# Interface edits in a minibinder against holo-ACP synthase

The target was holo-ACP synthase from Cellulomonadaceae, an enzyme that attaches phosphopantetheine to acyl carrier protein. The site comprised a largely hydrophobic face of β-strands and an adjoining helical surface bordered by charged residues.

Target sequence: MLVRPDTERSGAPAAPIRSGTGFGSLAVGVDVVAITRFEHLCALRGADLVARVFTPHEVATCRGDTARLAARFAAKEAVAKALGSGIGQVSWREIEVRTGVAGGPGLLLTGAARDRARAAGLEDWAVSLSHDADRAVAVVIARTSASHLGGREETP

Starting 80-residue minibinder: MLRVTFEVVGRQATVELPVPAELAGRPTLAQMRALAERVKAAALRVTEEAIEEIGEENVPDDSGAGLARLERELGRRRRR

The predicted pose of the binder on its target:
């Protein structure tokens, strides 16, 4: 593993992780959202913003807490960064933060987001979210398949 | 060494973390979640350091490319 300062990839998707084994690689995305600015935008755009960005499940889960919604927006942006596509080719609603039966957050990708992940050989997504006084942060990690691009199973 | 670059407060920031030996092979979802938690903690720390370095009064109102893009998309049909 070598350090590469001044890469053209700064500010964009994170570089692939270089493990010491040569097996698989991880895609990582990080995004930070200013909660006050996100809240201001929500106040200005109301239901239009919410419908454009969030699924009904996400809205129901957050119960009107805009800081929690900001963290989910950060997660969607983090996925887009990990995919290298930016949101313009992937709709925000196609990247859904789910609350699993065990209570931890997970990710469900659908539509173009899922297709992009599959094309990149990325499977299994982990997500970590939090927010503090004024920042919401999300980190997502996906691993590459050893066989990549294999058949995909439809999940309910 | 995991190296992740992201934008915060209008600036580029980087998190660097050693990769645990158990991730050198095939990480489980639980291991990836644990790594995500560690990256998140580091990202928050780097964010706080960046804000302290420039001063809160100097934090740009338009920081964060994602929010700026969302704002532009929502405003594309704006009334002018």
């Amino acid at each position: 593993m070598l350090v590469r300062p001044d890469t053209e990839r700064s500010g964009a998707p994170a570089a692939p992780i270089r493990s010491g084994t040569g097996f698989g690689s991880l895609a990582v995305g990080v995004d930070v959202v200013a909660i006050t600015r996100f809240e201001h935008l929500c106040a200005l755009r109301g239901a239009d913003l919410v419908a454009r960005v969030f699924t009904p499940h996400e809205v129901a889960t957050c119960r009107g807490d805009t800081a929690r919604l900001a963290a989910r927006f950060a997660a969607k942006e983090a996925v887009a960064k990990a995919l290298g596509s930016g949101i313009g080719q992937v709709s925000w609603r196609e990247i859904e933060v789910r609350t699993g039966v065990a209570g931890g957050p997970g990710l469900l990708l659908t539509g173009a987001a899922r297709d992009r992940a599959r094309a990149a050989g990325l499977e299994d997504w982990a997500v970590s979210l939090s927010h503090d006084a004024d920042r919401a942060v999300a980190v997502v990690i996906a691993r590459t398949s050893a066989s990549h691009l294999g058949g995909r199973e439809e999940t309910p | 060494m995991l190296r992740v670059t992201f934008e915060v407060v209008g600036r580029q920031a980087t998190v660097e973390l050693p990769v645990p030996a158990e991730l050198a092979g095939r990480p489980t979802l639980a291991q990836m979640r644990a790594l995500a938690e560690r990256v998140k903690a580091a990202a928050l720390r780097v964010t706080e350091e960046a804000i302290e370095e420039i001063g809160e009064e100097n934090v740009p109102d338009d920081s964060g490319a994602g929010l700026a893009r969302l704002e532009r998309e929502l405003g594309r049909r704006r009334r002018r």

The binder's first strand and first helix lay against the target's strands, while its second helix met the target's helices. Each round applied edits to the best design so far. All structures and outcomes came from computational prediction, and none was measured in an experiment.

## The strand face and surrounding contacts

In round 1, Ala24Leu with Leu44Thr left the predicted interaction essentially unchanged. Binder loop residue 24 only grazed target Phe23 with either side chain. In the first helix, threonine loosened the contact that leucine had made with target Val137, suggesting that close packing there was dispensable. Neither edit was kept.

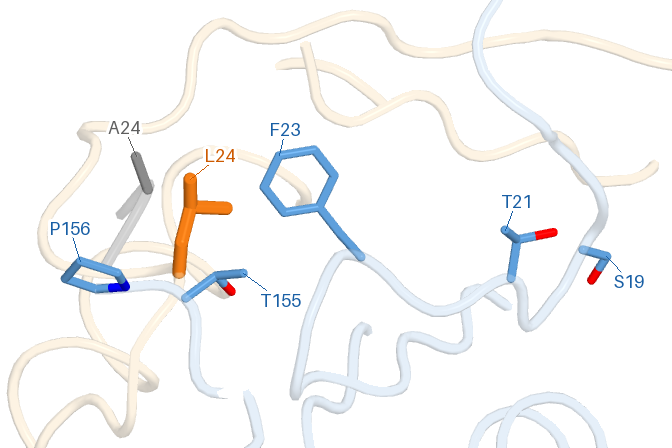
Ala24Leu is shown near target Thr21 and Phe23, with the old side chain in gray, the new one in orange and target residues in blue. Dashes in these pictures mark polar contacts in a single prediction; the text goes by what most predictions agree on, which may be fewer bonds.

Round 2's first-helix edits, Arg33Gln and Ala36Met, were neutral for predicted binding and were dropped. Binder residue 33 contributed little contact before or after. Methionine extended residue 36's reach from target Ile141 to Ala126, Val127, Ser128 and Val139, but binder Val8 lost its contact with target Val32, possibly offsetting the added packing.

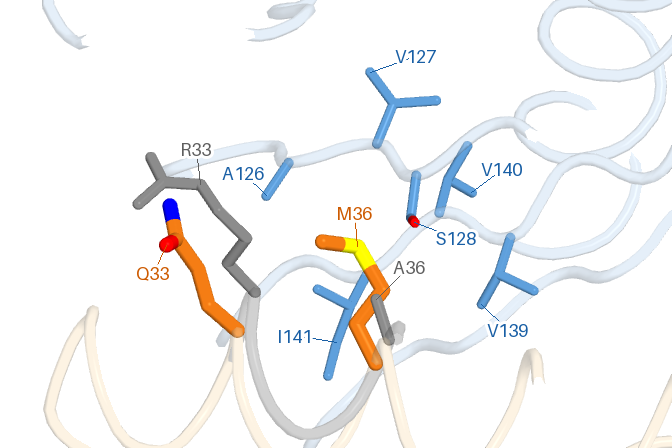
Ala36Met and Arg33Gln are shown with target Ala126, Ser128, Val139 and Ile141.

Carrying Val8Gly, Thr28Val, Leu29Pro and Leu70Ile in round 3, the modelled complex appeared far less stable than the best design so far, and the set was discarded. Binder Ile70 kept leucine's hydrophobic partners, and Val28 gained contact with target Asp124 and Arg143. However, binder Pro29 left target Ala126, the pose shifted, and the binder's first strand lost packing against target Val28, Val30 and Val32. Glycine can destabilize a strand and proline constrains the backbone, so either may have contributed.

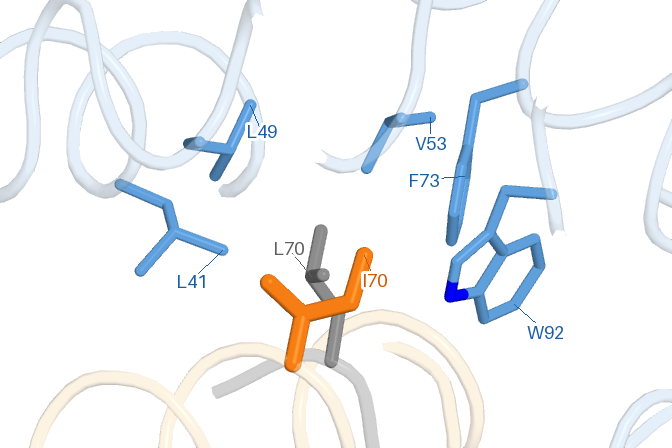
Leu70Ile is shown among target Leu41, Leu49, Val53, Phe73 and Trp92.

With Ala24Gln and Gly25Asn in round 4, predicted affinity stayed about where it was. Binder Gln24 settled against target Phe23, while binder Asn25 found no steady partner and the pose shifted. The closer loop contact brought no net benefit, and the pair was set aside.

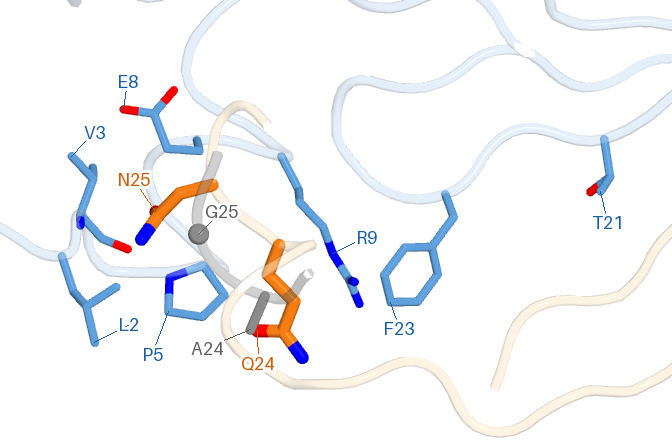
Ala24Gln and Gly25Asn are shown with target residues including Thr21 and Phe23.

Round 5 combined Phe6Glu and Met32Asn, and computed affinity was sharply down. Binder residue 6 traded aromatic packing on target Val30 and Val32 for a salt bridge to target Lys81. The shorter, polar binder Asn32 still reached target Ile141 but lost Ala142 and Arg143. Loss of hydrophobic coverage was a plausible cause, although the two edits were not separated. Both were rejected.

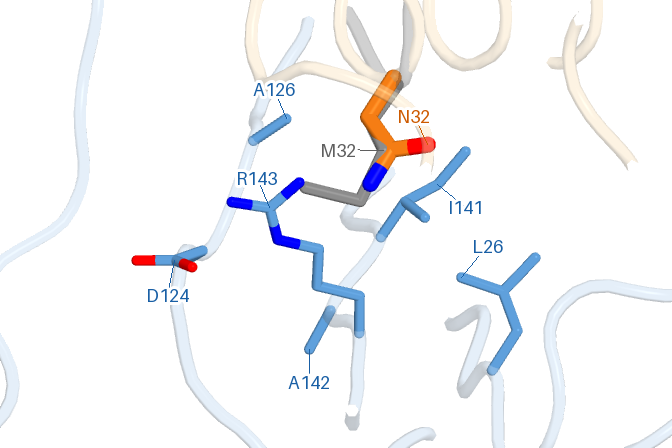
Met32Asn is shown with target Ala126, Ile141, Ala142 and Arg143.

## The binder's loops and periphery

In round 6, the Gln12Glu and Gly25Glu variant and the best design so far were predicted to bind about equally. Binder Glu12, on the second strand, only brushed target Arg18, and binder Glu25 made a backbone hydrogen bond to target Ser25. Such bonds to a loop may do little more than replace bonds to water. The edits were not retained.

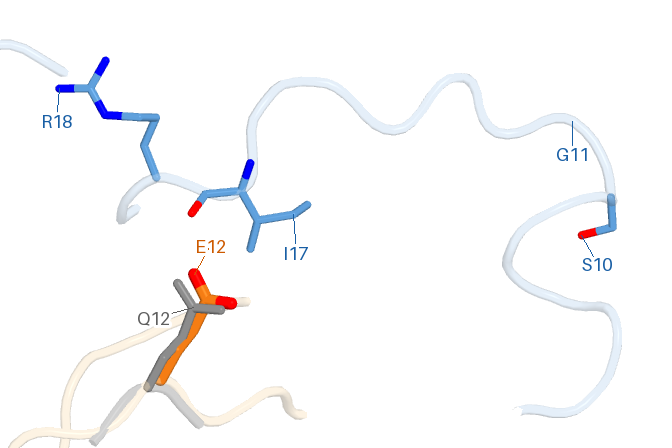
Gln12Glu is shown near target Ile17 and Arg18.

The finding for Ala24Arg with Gly25Arg in round 7 was an essentially unaltered predicted interaction. Binder Arg24 lay against target Phe23, and the backbone bond to target Ser25 appeared again. Opposite charges at binder position 25 had now given similar results, suggesting little electrostatic preference. This pair was also dropped.

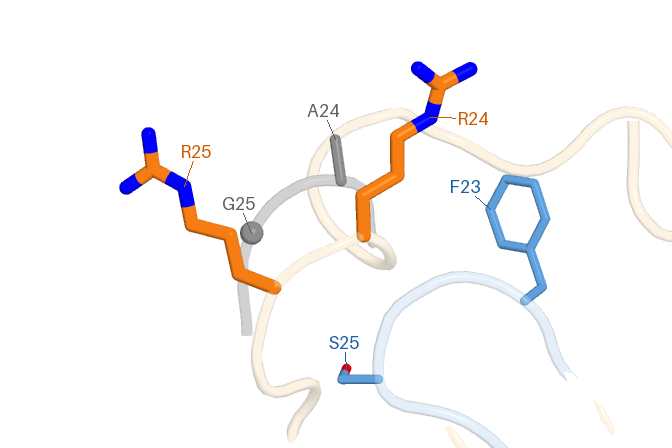
Ala24Arg and Gly25Arg are shown with target Phe23 and Ser25, with the old binder overlaid on the new pose.

Met1Asp and Gly75Glu, in round 8, were neutral for modelled binding. The binder's first residue had no steady target contact in either form. Binder Glu75 formed a salt bridge with target Arg45, but binder Leu74 lost its backbone hydrogen bond to that arginine, perhaps an even exchange. The starting design remained in place.

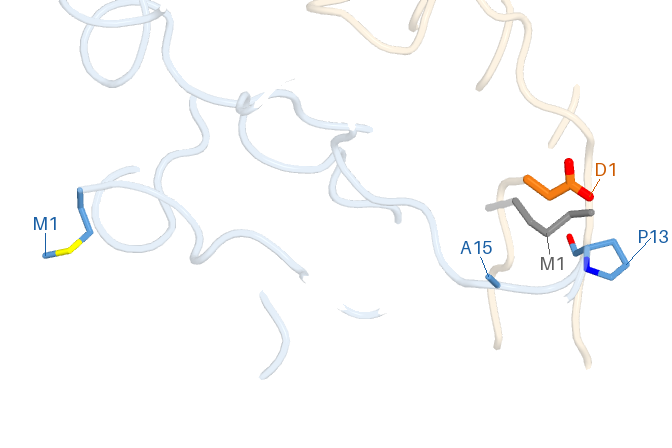
Met1Asp is shown with target Met1, Pro13 and Ala15.

## The strand edge, helical surface and flanking loops

Carrying Phe6Tyr, Thr47Ser, Gly64Asn and Ala68Val in round 9, the modelled complex appeared more stable than the best design so far, and all four edits were carried forward. Binder Tyr6 preserved aromatic packing on target Val30 and Val32. Binder Ser47 and Asn64 only skimmed the area around target Val32, and binder Val68 had no steady partner. Elsewhere, binder Ile51 gained contact with target Arg135. These small changes did not clearly explain the gain or single out an edit.

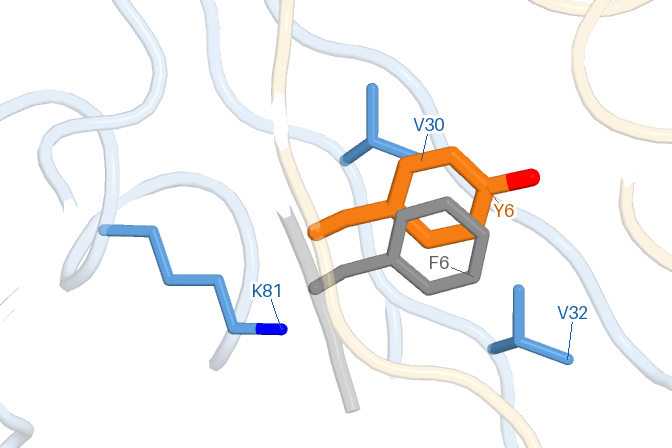
Phe6Tyr is shown with target Val30, Val32 and Lys81.

With Glu73Leu and Arg76Leu in round 10, predicted affinity rose, and both edits were kept. In the second helix, binder Leu73 retained contact with target Trp92 and added packing and a backbone hydrogen bond to target Arg52. In the following loop, binder Leu76 rested against target Leu44 and Arg45, where arginine had made no steady contact. Leucine probably suited this surface because the target's arginines offer nonpolar stems as well as charged tips.

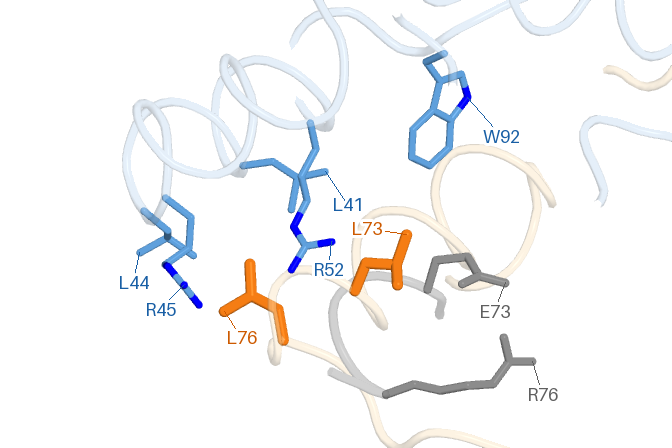
Glu73Leu and Arg76Leu are shown with target Leu44, Arg45, Arg52 and Trp92.

Round 11 paired Leu23Val with Ala24Leu, and computed affinity was flat. Binder residue 23 stayed off the interface and residue 24 still only grazed target Phe23, so the exchanges apparently buried little new surface. Neither was adopted.

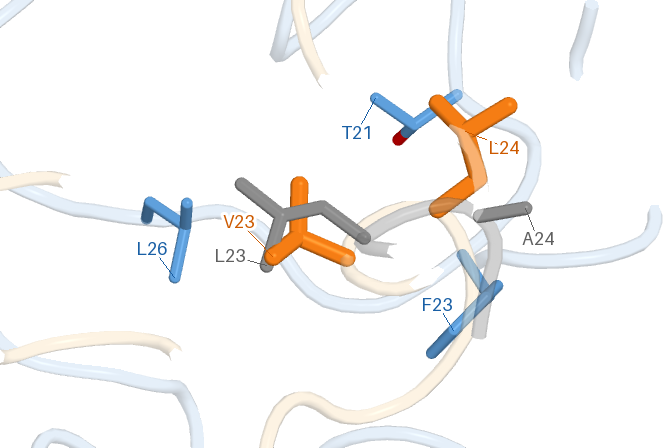
Leu23Val and Ala24Leu are shown near target Thr21, Phe23 and Leu26.

In round 12, the variant with Leu2His, Leu35Ala, Asp61Leu and Leu67Tyr was predicted to bind much more weakly than the best design so far, and was discarded. Binder His2 gained contact with target Leu26, and binder Tyr67 added target Phe38, Leu41 and a hydrogen bond to the Ala34 backbone. However, binder Ala35 scarcely reached target Ile141, and binder residues 61 and 63 lost their hydrogen bonds to target Arg37. These losses may have outweighed the additions, or the bulky tyrosine may have disturbed its neighbours.

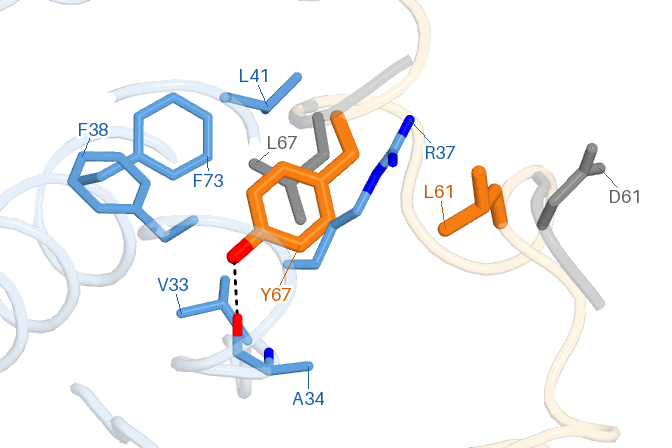
Leu67Tyr and Asp61Leu are shown with target Ala34, Arg37, Phe38, Leu41 and Phe73.

Round 13 showed that Ala24Leu, Gly25Glu, Leu44Thr and Leu73Ala together left the predicted interaction much as it was. The edited loop lay closer to target Phe23, while binder Thr44 again eased away from target Val137. Binder Ala73 kept leucine's contacts with target Arg52 and Trp92, suggesting that a large side chain was unnecessary there. The set was not kept.

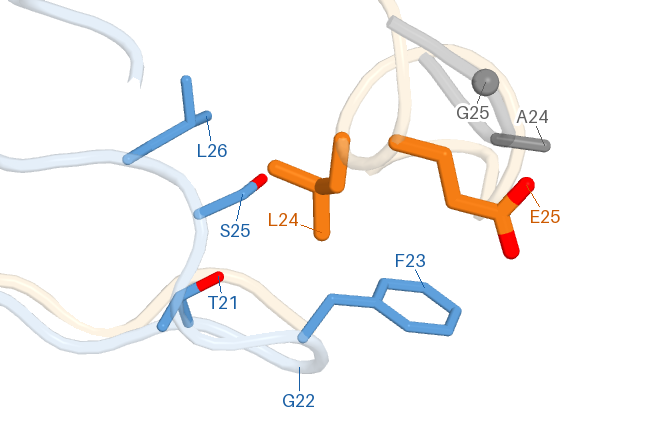
Ala24Leu and Gly25Glu are shown near target Phe23 and Leu26, with the old binder overlaid on the new pose.

## Contacts along the binder's two helices

Lys40Tyr, Glu56Asp, Asn64Ala and Leu74Lys, in round 14, were strongly unfavorable for predicted binding and were rejected. In the first helix, tyrosine lost lysine's hydrogen bond to target Ser128. Binder Asp56 lost a salt bridge to target Arg135, and binder Ala64 could not reproduce asparagine's bond to the target Val32 backbone. Binder Lys74 gave up leucine's contacts with target Arg45, Asp48 and Leu49, placing a positive charge near target arginines. The pose also shifted, leaving no single cause identifiable.

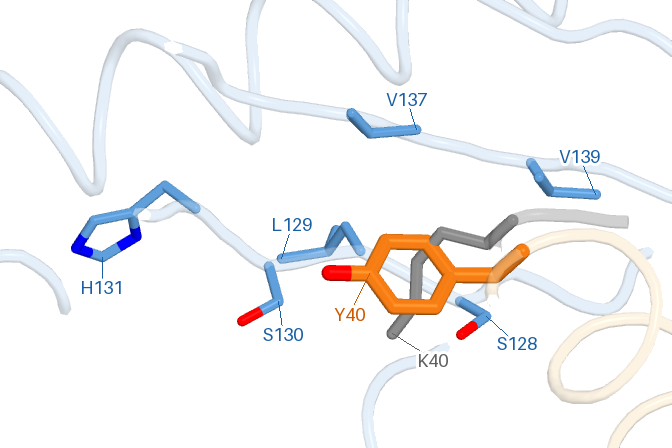
Lys40Tyr is shown with target Ser128, Ser130, Val137 and Val139.

Carrying Leu29Glu, Lys40Glu, Gly66Ala and Leu76Phe in round 15, the modelled complex appeared far less stable than the best design so far. Binder Ala66 gained contact with target Phe73 and Glu77, but binder Glu29 left target Ala126, and binder Phe76 lost the fit against target Leu44 and Arg45. Binder Glu40 bonded to target Ser130 instead of Ser128. Lost packing and the charge reversal were both plausible causes, and no edit was retained.

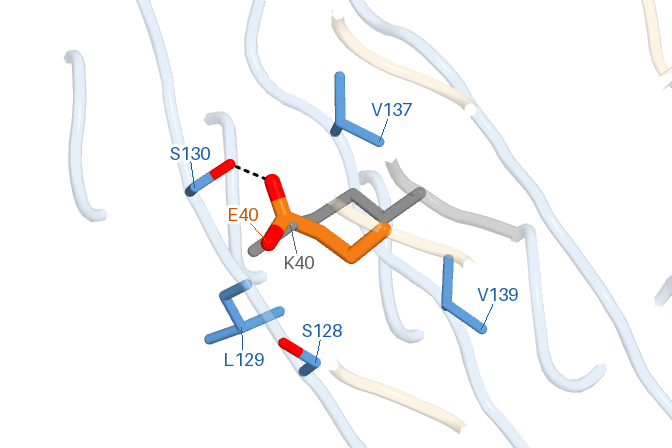
Lys40Glu is shown with target Ser128, Ser130 and Val139.

With Arg3His, Val8Met, Lys40Met and Leu76Met in round 16, predicted affinity fell steeply, and the edits were dropped. Binder residue 3 had little contact to lose, and the methionines preserved or extended the earlier packing. Binder Met40, however, lacked the hydrogen bond to target Ser128, and binder Leu74 lost contact with target Asp48. Every replacement of Lys40 had removed that bond, suggesting that it mattered, although each came with other edits and with lost contacts at binder position 74.

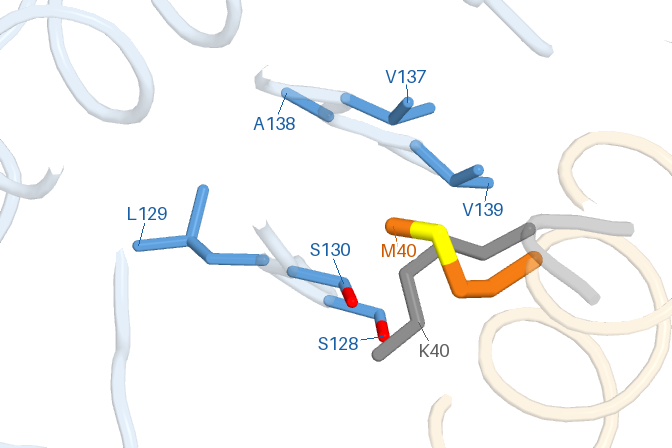
Lys40Met is shown with target Ser128, Leu129, Ser130, Val137 and Val139.

Round 17 tested Gln12Glu with Ala24Leu, and computed affinity held level. Binder residue 12 had no steady partner before or after, and residue 24 remained in glancing contact with target Phe23. Neither edit was kept.

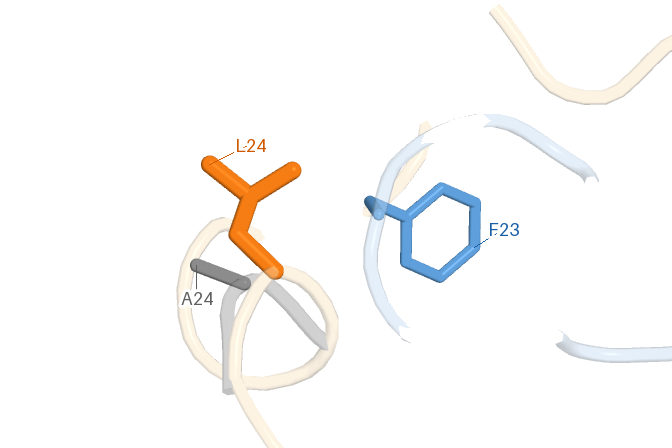
Ala24Leu is shown beside target Phe23.

## The whole interface

The overall best design came from round 10 and carried Phe6Tyr, Thr47Ser, Gly64Asn, Ala68Val, Glu73Leu and Arg76Leu. It was predicted to bind better than the starting design, with a confidently modelled interface.

Final sequence: MLRVTYEVVGRQATVELPVPAELAGRPTLAQMRALAERVKAAALRVSEEAIEEIGEENVPDDSNAGLVRLERLLGLRRRR

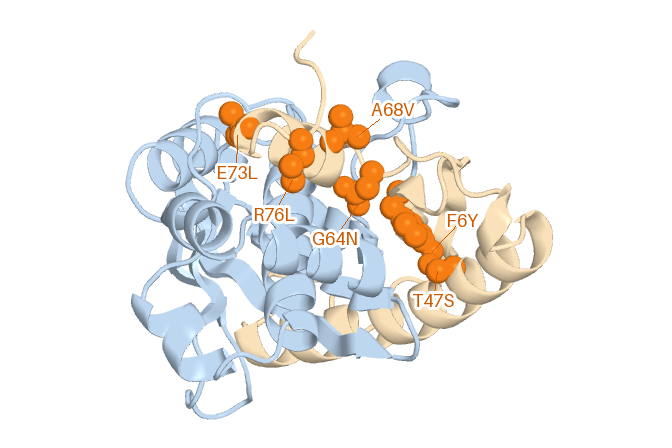
The final complex is shown with the target in pale blue, the binder in pale orange and side chains that differ from the start as orange spheres.

On the strand face, the predictions favored hydrophobic coverage: binder valines at 4 and 8 and an aromatic ring at 6 against target Val28, Val30 and Val32, with binder Leu29, Met32, Leu35 and Val39 over target Ala126, Val139 and Ile141. They also favored lysine at binder position 40, which combined a nonpolar stem with a hydrogen bond to target Ser128.

On the helical surface, the favored design placed aliphatic side chains at binder positions 67, 70, 73, 74 and 76, with alanine apparently sufficient at 73. Binder Asp61, Ser63 and Glu71 supplied polar partners for target Arg37. Edits at binder positions 12 and 23 to 25 offered no predicted gain. The changes to avoid, although seen only in combinations, were shrinking or adding polarity to the main hydrophobic contacts and replacing Lys40, even when new contacts formed elsewhere.